The target is a pentapeptide repeat-containing protein from Brachybacterium, possibly a single domain of it.

Target sequence: MTAHTTVLQHARLTETRIERLNAPVLDATRSTWRDVELSGSRIGALDIYDAGIRSTRFTGSKFDWINLRSSSLEDVLFEDCTIEELDLSGATATRVAFVNCRVGSLALAHATLKDVDLRGLEIGAIGNLEGLAGATLDAQQVTTLAPVFASHLGIRVEG

Starting minibinder sequence: GTFTITHKGVRVVISVDDNANVRYSVDRSKLKPGYELVVNVSAYRDEDGDTIKVYIYIEIRRKRR

Co-folded model of the target and the binder:
């Protein structure tokens, strides 16, 4: 059994690359990330609650849960990642993009998004649709999500 | 498992086994003159025996003087 919790609470990560981290939990609550890359990693729970994240890339990695609640993101890229649950509730995000990624569930309660590019992102479910304000979707995504939008508005879809 | 943290060009390779034994190696070749590297990596098994907690602190700082 290889259960690990890696603890980076209150850490200031600058000009840092983390490679091939296999951990059930990465506790980075209240941390600061600037010019960081996390790559080739497999993390059960990435807890970055109340954190400041800037100029950061997550590449080639798999996450069961990413907790970004109350965090601030600026210039962040997810590339080649699978994320089962992504929680951006209460977060502020500016210039965030996803390339070749999948998100099973996206939570957006009270999120503030500006220039967040979700085009091409495979999204299984979205919580609190109001939080999508400020994001960009492509036409195929809008078609795919139309039943979710309709349900949110109380519109019945039949036929 | 084994993983790598590179901080400001300085590479630290960390291994933690199932008994919470930690080994790490540091490549200091890119550490600037006048600077020092502080590395603290520790691990312990919690009381349940199912979890190993790994604590990592890496800092590069200017030497006094």

Structures and outcomes were computed rather than measured, so any statement about binding is a prediction from a model of the interface.

## Variant 1: I56P

The starting design was the first reference. Its I56, in strand 5, only grazed target T6, V7 and L8. With I56P the modelled interface improved greatly, and this variant became the reference.

Proline rested against target T6 and L8, while binder R11 came near the like-charged target R20. The compact ring probably fitted this spot more closely and may have stiffened the backbone.

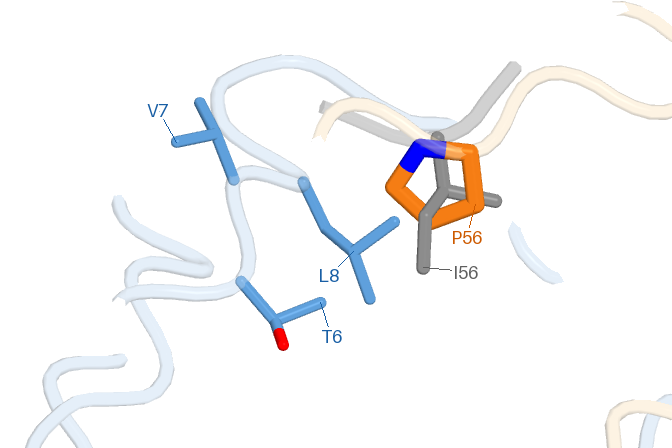
I56P beside target T6, V7 and L8, with the old side chain gray, the new one orange and target residues blue. The close-ups each come from a single predicted structure, whose polar contacts are dashed; the description keeps to bonds found in a majority of the models.

## Variant 2: Y55Q

Y55Q replaced the strand 5 tyrosine that lay against target V7. The modelled interface deteriorated sharply, and the change was dropped.

No reliable pose emerged, so new contacts could not be read. Polar glutamine was probably a poor cover for a hydrophobic valine.

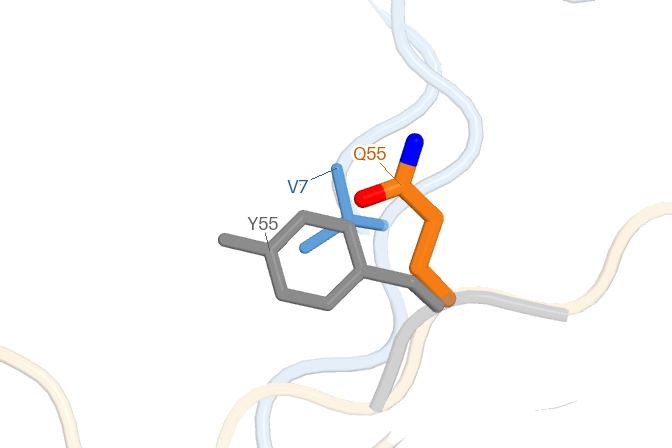
Y55Q shown with target V7.

## Variant 3: F3I

Binder F3, in strand 1, leaned on target L21. F3I made the modelled interface deteriorate, so the reference stood.

Isoleucine still met L21 and also reached target T6, while binder T4 gained packing against target E19. These added contacts did not explain the decline.

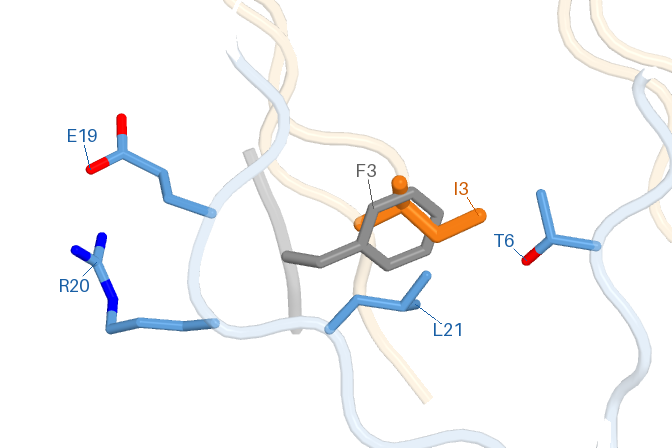
F3I among target T6, E19, R20 and L21.

## Variant 4: D18L+Y55K+P56D

Binder D18, in a loop, brushed target T2, while Y55 covered target V7 and P56 met target T6 and L8. D18L+Y55K+P56D brought a large deterioration in the modelled interface and was discarded.

The binder could not be placed reliably. Putting charges beside V7 and L8 was a plausible cause, though the three effects could not be separated.

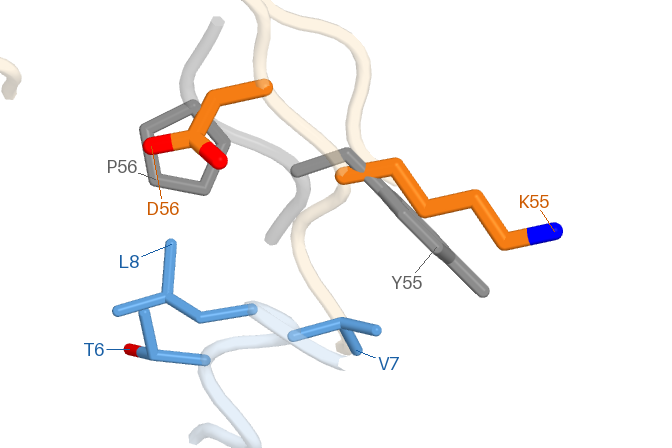
P56D and Y55K near target T6, V7 and L8, with the variant laid onto the earlier design's pose.

## Variant 5: K8E+I52L+K53Q

The binder's loop residue K8 lay against target E15 and shared backbone hydrogen bonds with it. In strand 5, I52 touched target H4 and paired with the T5 backbone, and K53 rested on target V7. Under K8E+I52L+K53Q the modelled interface deteriorated greatly, leaving the reference in place.

E8 kept the backbone pairing and hydrogen-bonded to target T14, but stopped packing on E15. L52 kept isoleucine's contacts, Q53 only skimmed target T5 and V7, and binder V16 lost its contact with target H4. Looser packing at several places may have added up.

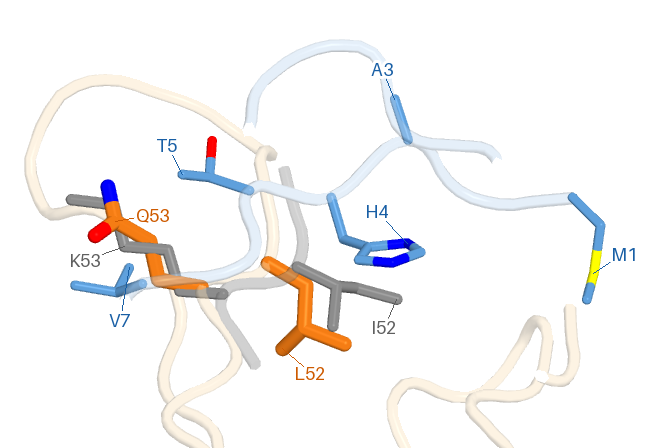
I52L and K53Q with target M1, A3, H4, T5 and V7.

## Variant 6: N19D+R28E+P56I

Binder loop residues N19 and R28 had no lasting target contact, whereas P56 sat against target T6 and L8. The modelled interface deteriorated markedly with N19D+R28E+P56I, and none of the changes was kept.

There was no dependable pose. Restoring isoleucine presumably undid the gain of variant 1, although the added negative charge may also have mattered.

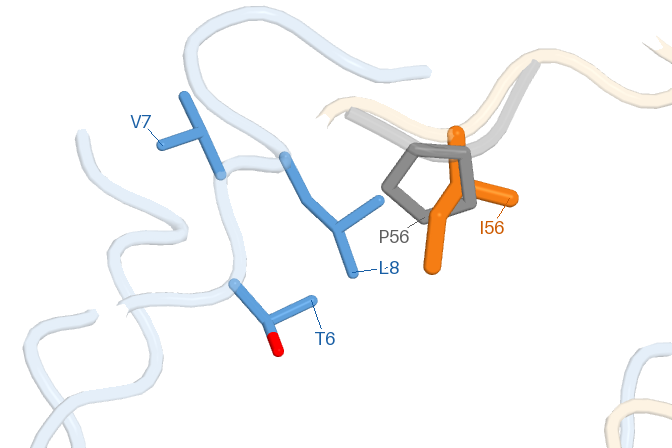
P56I next to target T6, V7 and L8.

## Variant 7: Y55K

Y55K, this time alone, replaced the ring covering target V7. The modelled interface deteriorated, and tyrosine stayed.

Lysine still lay against V7. Its long hydrocarbon stem could probably stand in for part of the ring, which would explain a smaller loss than with glutamine.

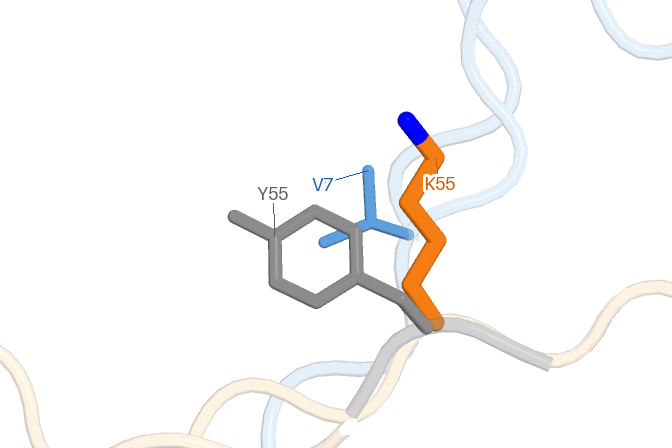
Y55K shown with target V7.

## Variant 8: T4Y

Binder T4, in strand 1, paired with the backbone of target E19 and hydrogen-bonded to target R20. T4Y led the modelled interface to deteriorate and was not carried forward.

Tyrosine kept those bonds and packed against both residues. Binder R11 also traded its proximity to R20 for a salt bridge with E19. The contacts looked favorable, so the cost may have lain in losing threonine, whose branched side chain suits a strand.

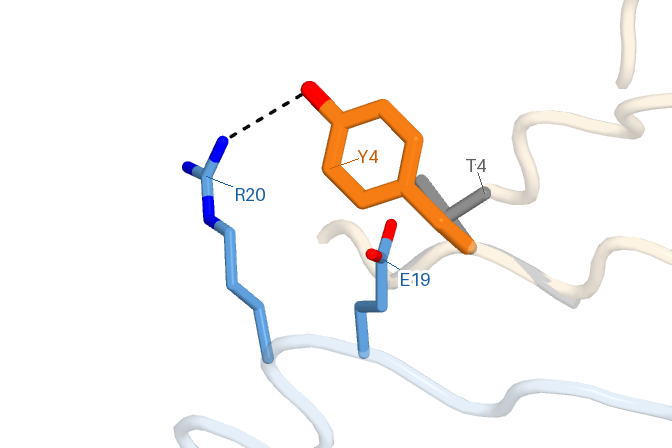
T4Y beside target E19 and R20.

## Variant 9: G1M

At the start of strand 1, binder G1 scarcely reached target H4. G1M improved the modelled interface and gave a new reference.

Methionine settled against H4, binder D17 gained a backbone hydrogen bond to that histidine, and binder R11 was no longer close to target R20. The flexible, nonpolar side chain likely covered surface that glycine had left bare.

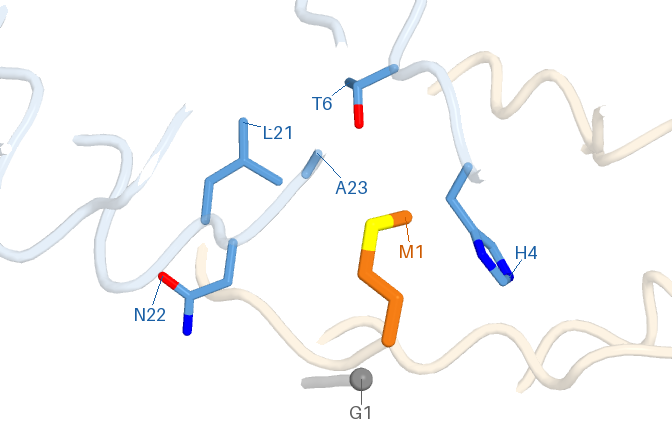
G1M among target H4, T6, L21, N22 and A23.

## Variant 10: F3G+K30G+I60V

Binder F3 rested on target L21, while K30 in a loop and I60 in strand 5 had no persistent target contact. With F3G+K30G+I60V the modelled interface improved, and all three changes entered the reference.

G3 hardly touched the target, but binder M1 now reached L21 and binder T2 paired with the backbone of target N22. Binder R11 was again near target R20. Removing the ring may have made room for methionine and let the strand pair further, though no change was tested alone.

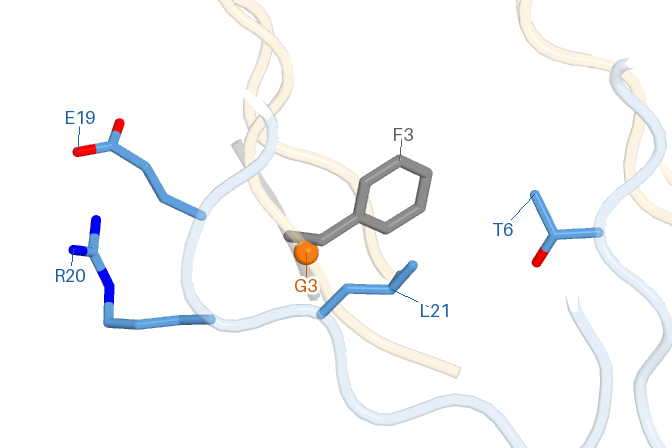
F3G with target T6, E19, R20 and L21.

## Variant 11: T2N+K53S+Y55F

Binder T2 paired with the backbone of target N22, K53 lay on target T5 and V7, and Y55 also covered V7. T2N+K53S+Y55F left the modelled interface essentially unchanged, so the reference was retained.

N2 added a hydrogen bond to N22, S53 made only faint contact, and F55 still covered V7. This suggested that the ring mattered more than its hydroxyl, although gains and losses may have cancelled.

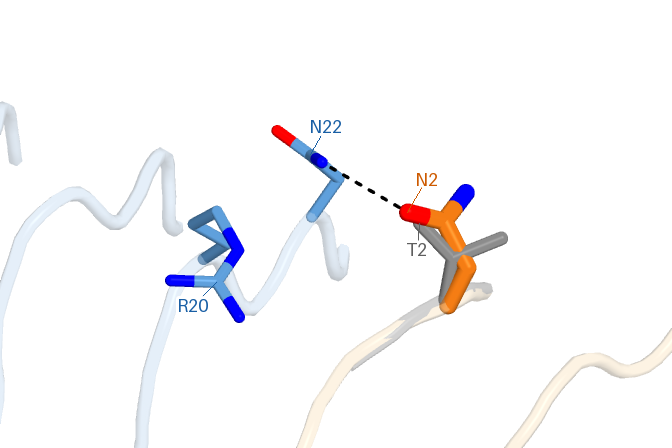
T2N near target R20 and N22.

## Variant 12: K8M

Binder K8 touched target E15 through both packing and backbone pairing. The modelled interface held steady with K8M, which was not adopted.

Methionine kept only the backbone pairing. Lysine's charge and packing therefore seemed dispensable here.

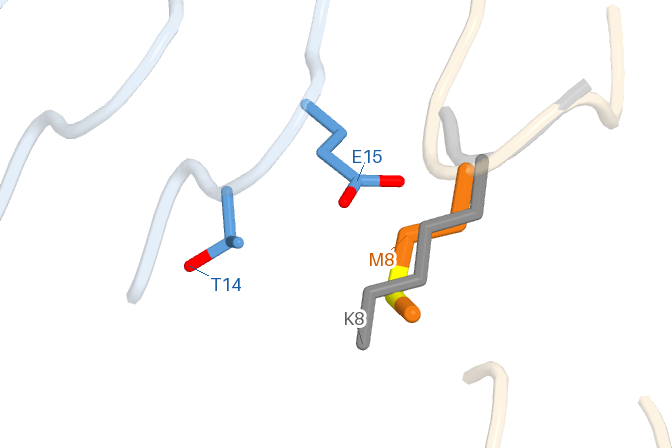
K8M beside target T14 and E15.

## Variant 13: V54L

In strand 5, binder V54 formed backbone hydrogen bonds with target T5 and V7. After V54L the modelled interface deteriorated steeply, and valine was kept.

Leucine preserved the bonds and pressed against target T6. Binder T6 gained contact with target R17, but binder M1 lost target L21. The larger side chain may have crowded the interface and disturbed packing nearby.

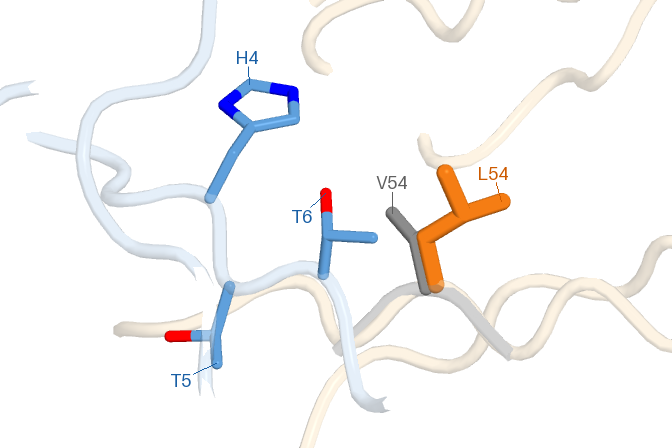
V54L with target H4, T5 and T6.

## Variant 14: T2I+T6E+I52L

Binder T2 and T6 paired with the backbones of target N22 and R17, respectively. Binder I52 paired with target A3 and T5 and lay against target T2 and H4. T2I+T6E+I52L caused a large deterioration in the modelled interface and was set aside.

The backbone pairing survived. E6 packed against R17 and formed a salt bridge with it, but sat near the negative target E19, which also bridged to binder R11. L52 lost contact with target T2. Charge repulsion or the loss of strand-favoring residues at 6 and 52 could have been responsible.

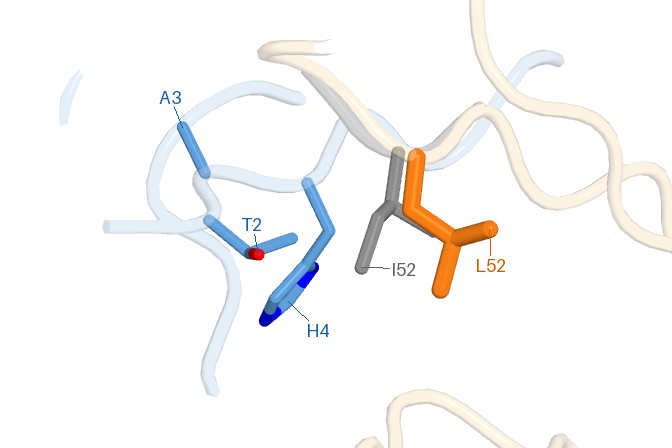
I52L next to target T2, A3 and H4.

## Variant 15: P56Q

P56Q replaced the proline nestled against target T6 and L8. The modelled interface deteriorated greatly, so proline remained.

Glutamine only grazed those residues, and binder K8 lost its backbone pairing with target E15. Like the original isoleucine, it apparently could not reproduce proline's close, rigid fit.

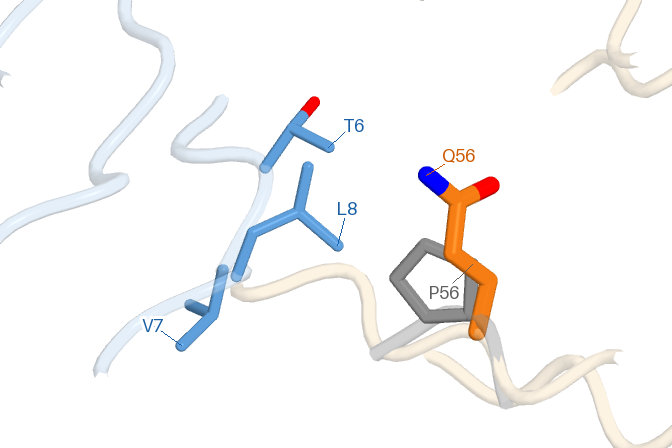
P56Q beside target T6, V7 and L8.

## Variant 16: T4H

In this reference, binder T4 paired with the backbone of target E19. With T4H the modelled interface deteriorated, and the reference stayed.

Histidine kept the pairing, packed against target E19 and R20, and hydrogen-bonded to R20. As with tyrosine, extra contacts did not help, perhaps because threonine better supported the strand.

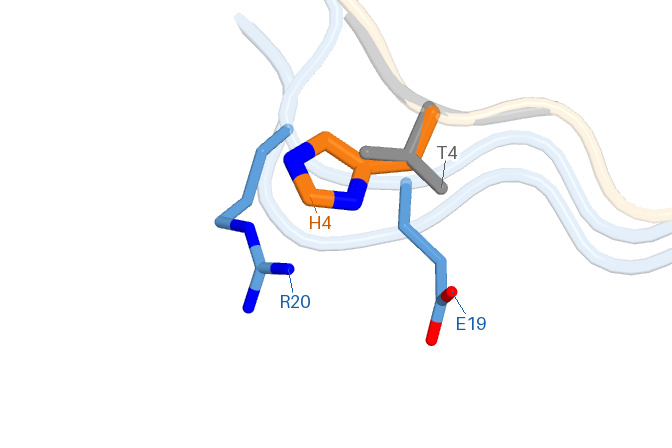
T4H with target E19 and R20.

## What the predictions favor

The best design was variant 10, which carried G1M+F3G+K30G+I56P+I60V. Its modelled interface was greatly improved over the start and was predicted with confidence.

Final sequence: MTGTITHKGVRVVISVDDNANVRYSVDRSGLKPGYELVVNVSAYRDEDGDTIKVYPYIEVRRKRR

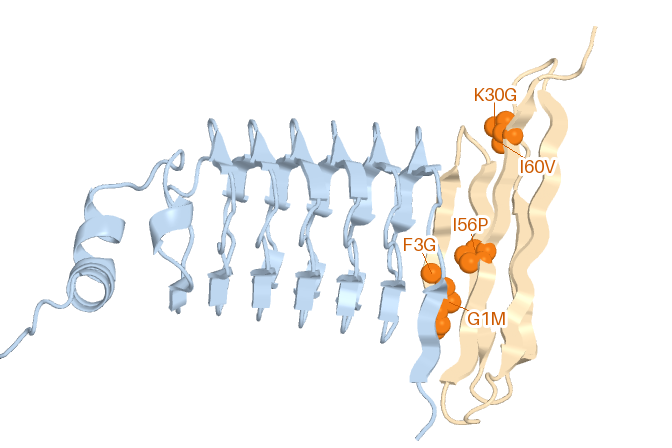
The final complex, with the target pale blue, the binder pale orange and side chains that differ from the start as orange spheres.

The predictions favored a binder that paired backbones with two stretches of the target. Binder residues 2, 4, 6 and 8 ran along target N22, E19, R17 and E15, with binder H7 hydrogen-bonding to target T14 and T16. Binder residues 50, 52 and 54 ran along target A3, T5 and V7.

On this framework, the preferred side chains were proline at 56 against target T6 and L8, an aromatic ring at 55 over target V7, and methionine at 1 against target H4 and L21. Glycine at 3 accompanied that methionine in the best design, and position 8 tolerated methionine. Short, branched residues did best at 4 and 54. Isoleucine at 52 and threonine at 6 also looked worth keeping, though they were only replaced alongside other changes.

The models argued against glutamine or lysine at 55, replacing proline at 56, and adding bulk at 4 or 54, even when the larger residue made new contacts.